# Mutating a nanobody against a bacterial Fe2OG dioxygenase

The target is a bacterial Fe2OG dioxygenase domain-containing protein, possibly a single domain of it.

Target sequence: MASALSACGRGRSLAERLAEAEVFSRPPDQLIVHEYEPGQGISAHVDAPAFGSVIASLSLGSAVEVELRWRELRVQRLIAPGSLLILSGLARSRFTHAIPARKSDPLPEGGRQQRGRRVSLTFRTVTR

Starting nanobody (both chains are numbered sequentially): QVQLQESGGGSVQPGGSLTLSCAASGYISSDAVMGWFRQAPGKENEGVAAIDGLTGRTTYADSVKGRFTISRDNAKDTVYLRMNSLKPEDTAIYYCASFRFVISGGPPPDYWGQGTQVTVSS

Co-folded model of the target and the binder:
Amino acid sequence: MASALSACGRGRSLAERLAEAEVFSRPPDQLIVHEYEPGQGISAHVDAPAFGSVIASLSLGSAVEVELRWRELRVQRLIAPGSLLILSGLARSRFTHAIPARKSDPLPEGGRQQRGRRVSLTFRTVTR
Amino acid sequence: QVQLQESGGGSVQPGGSLTLSCAASGYISSDAVMGWFRQAPGKENEGVAAIDGLTGRTTYADSVKGRFTISRDNAKDTVYLRMNSLKPEDTAIYYCASFRFVISGGPPPDYWGQGTQVTVSS
Repeated sequence: MASALSACGRGRSLAERLAEAEVFSRPPDQLIVHEYEPGQGISAHVDAPAFGSVIASLSLGSAVEVELRWRELRVQRLIAPGSLLILSGLARSRFTHAIPARKSDPLPEGGRQQRGRRVSLTFRTVTR
Repeated sequence: QVQLQESGGGSVQPGGSLTLSCAASGYISSDAVMGWFRQAPGKENEGVAAIDGLTGRTTYADSVKGRFTISRDNAKDTVYLRMNSLKPEDTAIYYCASFRFVISGGPPPDYWGQGTQVTVSS
């Protein structure tokens, strides 16, 4: 993961803003910075319950499709750069979330959008 | 404070049909995912079908694919589950639910209905 991920200090400042915006009930105390090249993804998972009921991820750089799954049910959304993805309720606890490992994503009208380099800033609260 | 209200449940013979309705008492965001979930006695809750309010795309559990159809009315205040070729294993309490994974605002609430019983017996 490259030096472009040195936004950790800004992550703490963003944590306070997320609480002020009521995305979290208190400032999140964990920040994960991850860089993706085209073709890289994340396998389907549910974040451990110890990380609280809300997870927020800021996407920077390039668009990417996120897939939510509950067994055979699958819901997809193309996430634009600058977007804040919020996982709460069912999306946090019952659906797994994944980024398919591929270099492009389908568009609603047909055709595909090529992925570029993407950075995500994922905020979580550690429960006690 | 949105309430979801299911209706249309009941008893049918195998091979029969039912249509479930789910009406919202208030605003449901146009990008919400709405779905049907069911719980049979002694089994875990399972997803049956869902429709993405943003894209209109539908998704189904393998066990119901080809037999069940989820749809939403033009006003997006009612979601339907048309169930054909019903089997005894479809017997369950069916719940309507709504959720979002939004880009702005605070964490969106999930909404659940109270459930409606579907019984398929010979």

Nothing here is measured experimentally: every structure and every effect on binding is a computational prediction.

## CDR2 and the target strand around Q76

We begin with T59N, in the nanobody's CDR2. The threonine rests against target L73 and R74 and hydrogen-bonds to the R74 backbone. Predicted affinity increases. Asparagine keeps that bond and adds one to target Q76, so its amide probably suits this polar stretch of strand. Framework residues F37 and N45 also gain contacts, with target F95 and W70 respectively. This variant becomes the parent, the best design so far, on which we build.

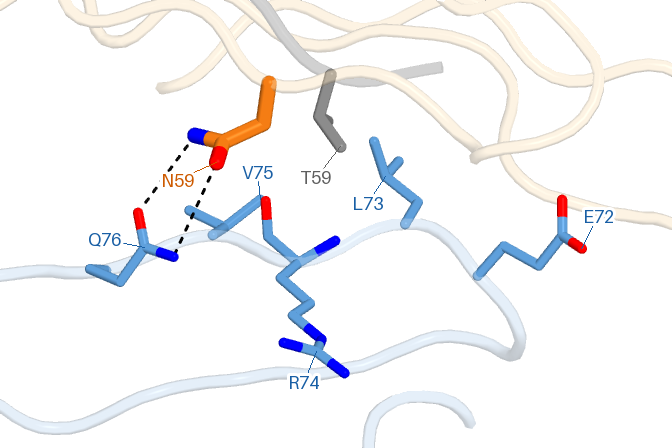
T59N beside target residues E72 to Q76, with the old side chain gray, the new one orange and the target blue. These views use one predicted model apiece and draw its polar contacts as dashes; some don't hold up in repeat predictions, and the text doesn't count them.

Nearby in CDR2 we try R57L, replacing an arginine that lies against target Q76 and hydrogen-bonds to it. This variant is predicted to bind worse. Leucine only grazes Q76, and a hydrocarbon side chain may be a poor match for such polar surroundings. The parent stands.

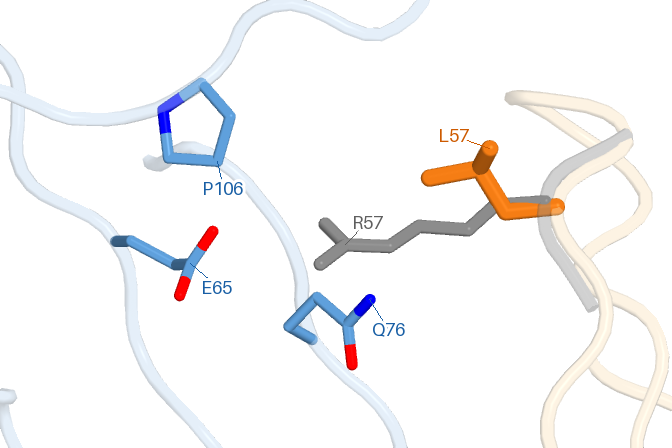
R57L with target E65, Q76 and P106.

L54A shortens a CDR2 leucine that leans on target R77. The mutation is predicted to be tolerated, with no real gain, so we keep leucine. Alanine hardly reaches R77, which suggests that this packing contributes little.

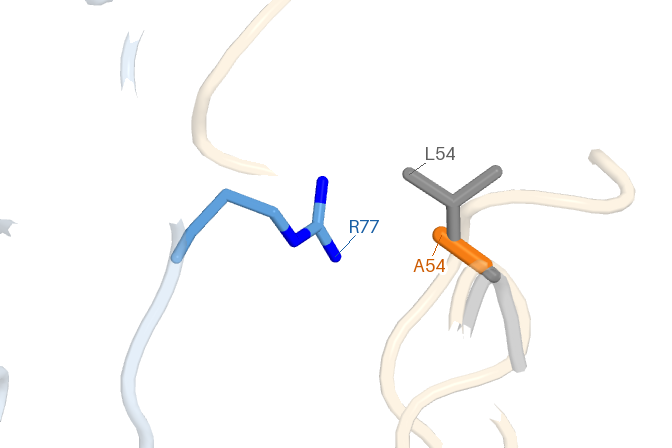
L54A next to target R77.

Its neighbor, T55, sits against the target's P108. T55M is predicted to diminish binding and is dropped. Methionine still meets that proline, but framework N45 and W112 lose contacts with target W70. Perhaps the longer side chain nudges the whole nanobody out of position.

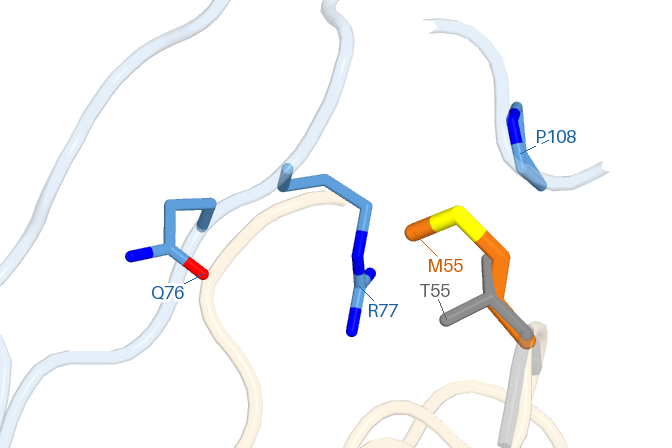
T55M with target Q76, R77 and P108.

## CDR3 and the loops around target R77

The nanobody has a P108 of its own, in CDR3, which only brushes target S88. With P108D, we have a variant that is expected to be a stronger binder. The aspartate makes no lasting contact with the target, so contacts do not explain the gain; a change in loop flexibility or charge might. We carry P108D forward alongside T59N.

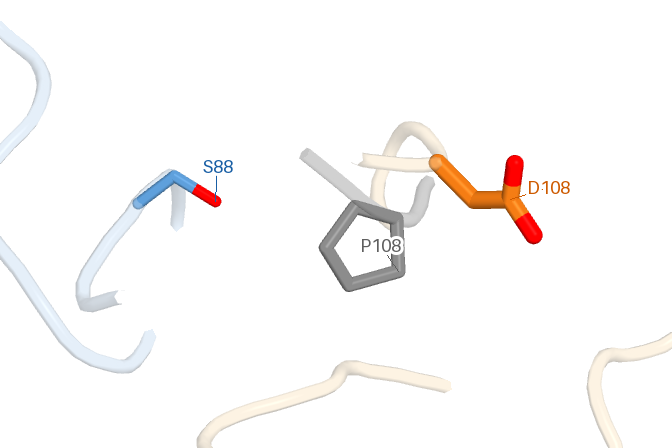
The nanobody's P108D near target S88.

In CDR1 we make D31S, at a residue whose backbone hydrogen-bonds to target R77. Predicted affinity decreases, and the parent keeps aspartate. The bond survives with serine. In CDR3, F101 gains a backbone bond to target I86, while D110 loses its packing against target G89. These mixed changes offer no clear explanation.

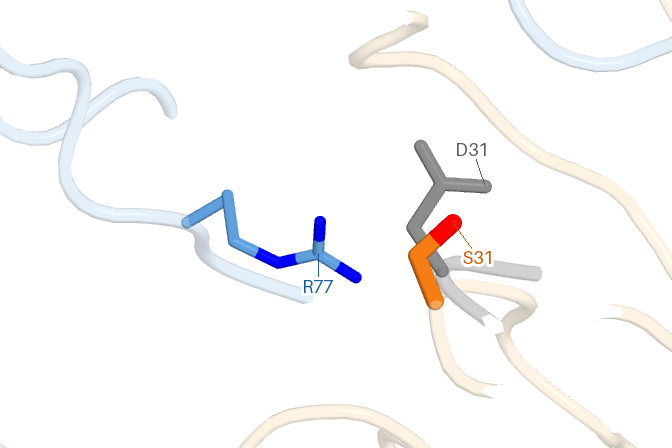
D31S beside target R77.

D52Y changes the CDR2 aspartate that forms a salt bridge with the same target arginine. It is predicted to be severely damaging, and we discard it. No reliable complex emerges, so there are no new contacts to inspect. Most likely, a bulky neutral ring cannot replace a compact negative charge facing R77.

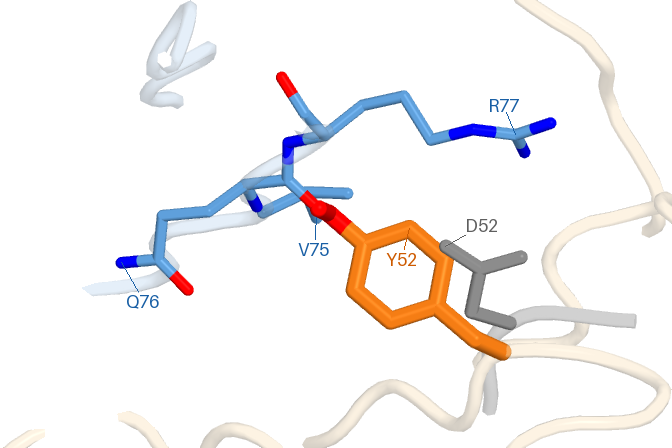
D52Y with target V75, Q76 and R77.

Back in CDR3, I103F alters a residue that lies on target I86. Predicted affinity is essentially unchanged, and the parent stays. Phenylalanine still covers I86, and new backbone-to-backbone bonds join nanobody F103 to target L84 and nanobody F101 to target I86. Either hydrophobic side chain seems to fit, and extra hydrogen bonds evidently need not improve a prediction.

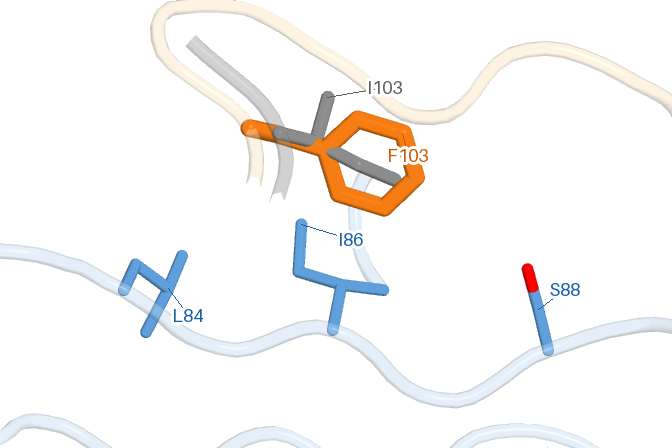
I103F with target L84, I86 and S88.

## The CDR2 salt bridges and the CDR3 contact surface

Now we combine R57Q/P107A/D110N. In the current parent, R57 forms a salt bridge with target E65 as well as bonding to Q76. In CDR3, P107 rests on target V23, while D110 lies against target G89 and L90 and hydrogen-bonds to the L90 backbone. The variant is expected to be a much weaker binder and is set aside. Its placement on the target is uncertain. Two charges and a rigid proline disappear together, so we cannot single out a cause.

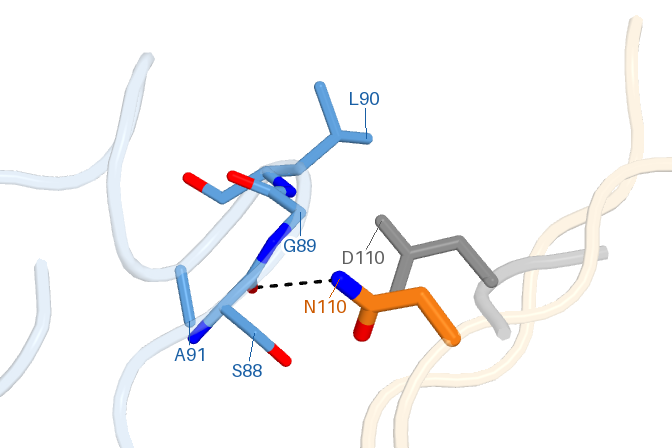
D110N, one of this variant's mutations, with target S88, G89, L90 and A91.

What about P107A alone, replacing the proline that meets target V23? It is predicted to bind worse than the parent, so proline stays. Alanine gives up V23 and makes only a glancing contact with target E22. The proline ring may supply both a nonpolar surface and a useful bend in the loop. This loss is smaller than the triple mutant's, suggesting that the other mutations mattered there too.

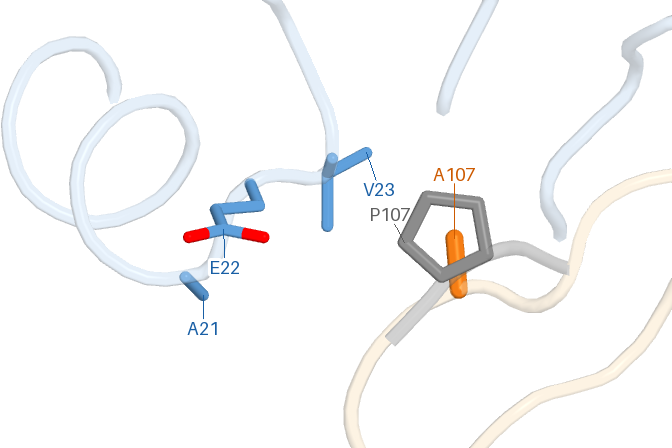
P107A with target A21, E22 and V23.

R57T puts a short, branched side chain in place of the arginine that reaches target E65 and Q76. The change is predicted to be tolerated, though it brings no advantage and is not adopted. Threonine has no persistent target contact, and framework F37 comes away from target L73. Apparently the arginine's interactions are not indispensable.

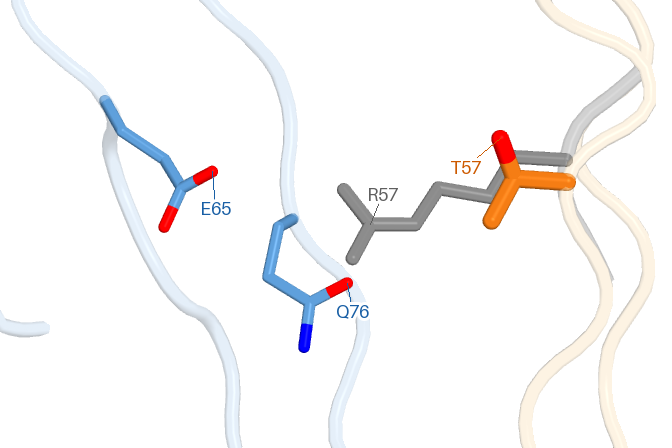
R57T with target E65 and Q76.

With D52F we return to the aspartate paired with target R77. Predicted affinity decreases sharply, and the parent is unchanged. As with tyrosine, the complex cannot be modelled with confidence. Both rings remove the charge and add bulk, so either effect could be responsible.

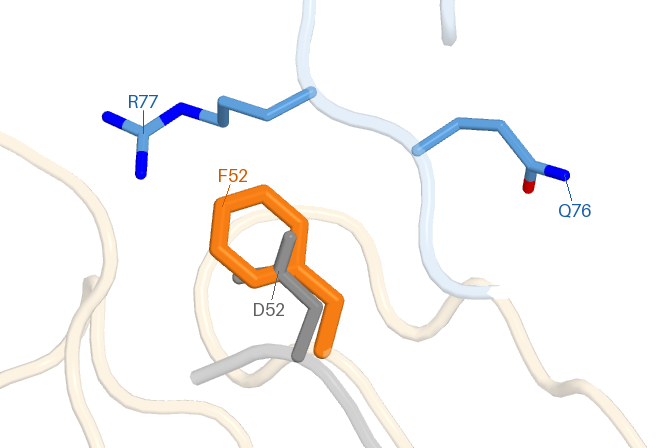
D52F beside target Q76 and R77.

Next comes N59T/F101N/G106I. N59 hydrogen-bonds to the target's R74 backbone. In CDR3, F101 nestles among target L68, V75, R77 and L85, and G106 skims target A21. This combination is predicted to be highly damaging and is not kept. It yields no trustworthy binding arrangement. Putting a polar amide into a largely hydrophobic site is a plausible cause, but the variant also undoes an earlier gain and replaces a flexible glycine.

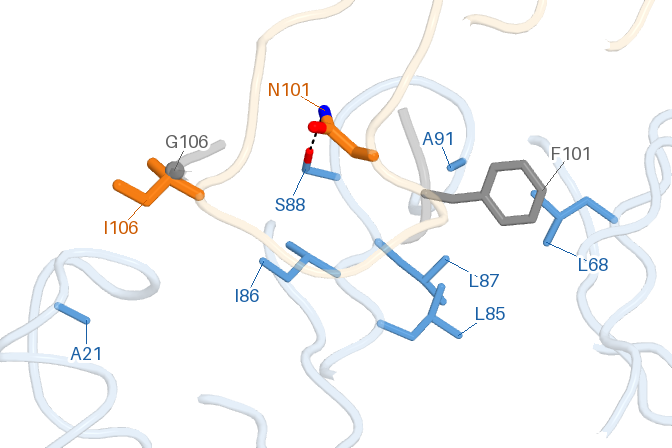
F101N and G106I with target A21, L68, L85, I86, L87, S88 and A91.

R57S again replaces the partner of target E65 and Q76, now with serine. This variant is predicted to bind far worse, and arginine remains. Like threonine, serine keeps no regular contact with the target, yet their outcomes differ greatly. Lost contacts cannot account for that difference; the two residues may affect the shape of CDR2 differently.

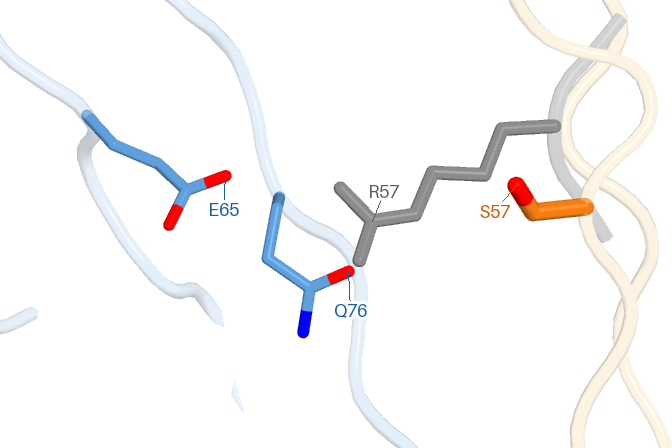
R57S with target E65 and Q76.

In R57I/R100L/D110R, we change that same arginine, a CDR3 arginine that lightly touches target I86 and A91, and the aspartate bonded to the target's L90 backbone. Together they are predicted to diminish binding greatly, so we keep the parent. No dependable model of the complex results. Reversing the charge at position 110 could disrupt the fit against L90, but the effects of the three mutations cannot be separated.

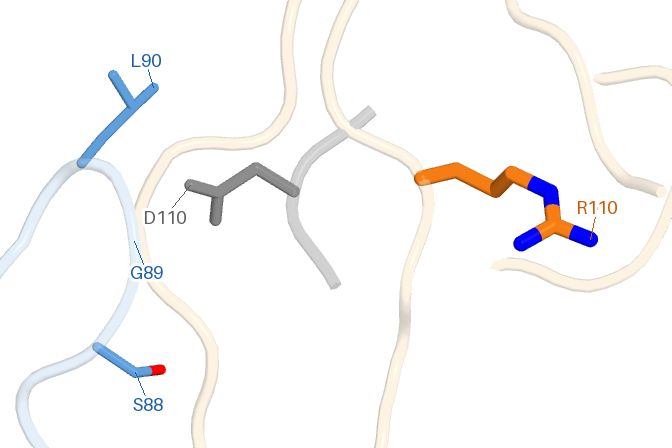
D110R with target S88, G89 and L90, the variant overlaid on the parent's pose.

## CDR1 together with CDR3

D31S/A32F/I103F joins two CDR1 mutations to one in CDR3. In the parent, the D31 backbone bonds to target R77, A32 has no stable target contact, and I103 lies on target I86. The combination is predicted to boost binding and becomes the new parent.

S31 keeps the backbone bond, and F32 just reaches R77. F103 spreads across target V23, L84 and I86, and the backbone bonds from F103 to L84 and from F101 to I86 appear again. Meanwhile, nanobody V102 leaves target R77 and I79, and P107 leaves V23. Alone, D31S was predicted to be damaging and I103F neutral, while A32F has no solo test. The mutations may cooperate to reseat CDR3 along the target strand, but none can take the credit by itself.

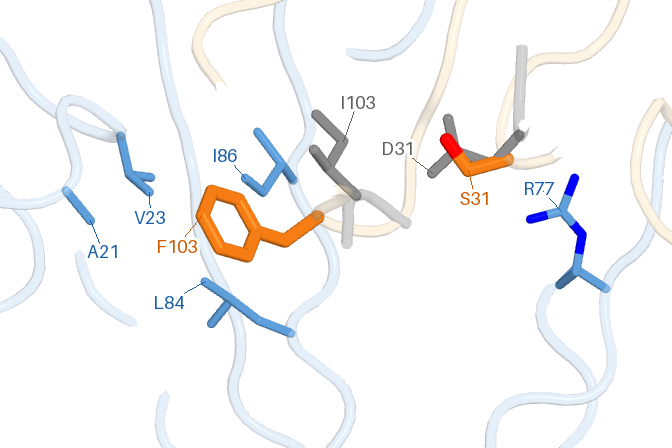
I103F and D31S with target A21, V23, R77, L84 and I86.

## What this target wants from a binder

The best design overall is D31S/A32F/T59N/I103F/P108D. It is predicted to bind far better than the starting nanobody, with a confidently modelled interface.

Final sequence: QVQLQESGGGSVQPGGSLTLSCAASGYISSSFVMGWFRQAPGKENEGVAAIDGLTGRTNYADSVKGRFTISRDNAKDTVYLRMNSLKPEDTAIYYCASFRFVFSGGPDPDYWGQGTQVTVSS

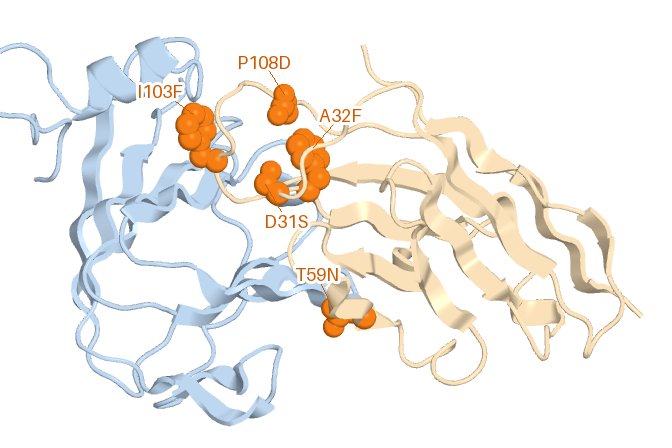
The whole final complex, with the target pale blue, the nanobody pale orange and side chains that differ from the start as orange spheres.

Along the target strand from L73 to R77, the predictions favor polar partners in CDR2: a compact acid at position 52 facing R77, and asparagine at 59 bonding to R74 and Q76. Arginine at 57 pairs with target E65 and Q76, and among the replacements tried, only threonine is predicted to match it. Position 54 accepts either leucine or alanine.

In CDR3, the favored design lays aromatic rings on the target's hydrophobic surface: F99 on V75, L90 and F95, F101 among L68, V75 and L85, and F103 over V23, L84 and I86, with backbone bonds along that strand. The predictions prefer proline to alanine at 107 and aspartate to proline at 108, and they favor S31, F32 and F103 as a set.

They argue against aromatic rings at 52, methionine at 55, leucine or serine at 57, and D31S on its own. F101 and D110 also look worth preserving, although that evidence comes only from variants carrying several mutations.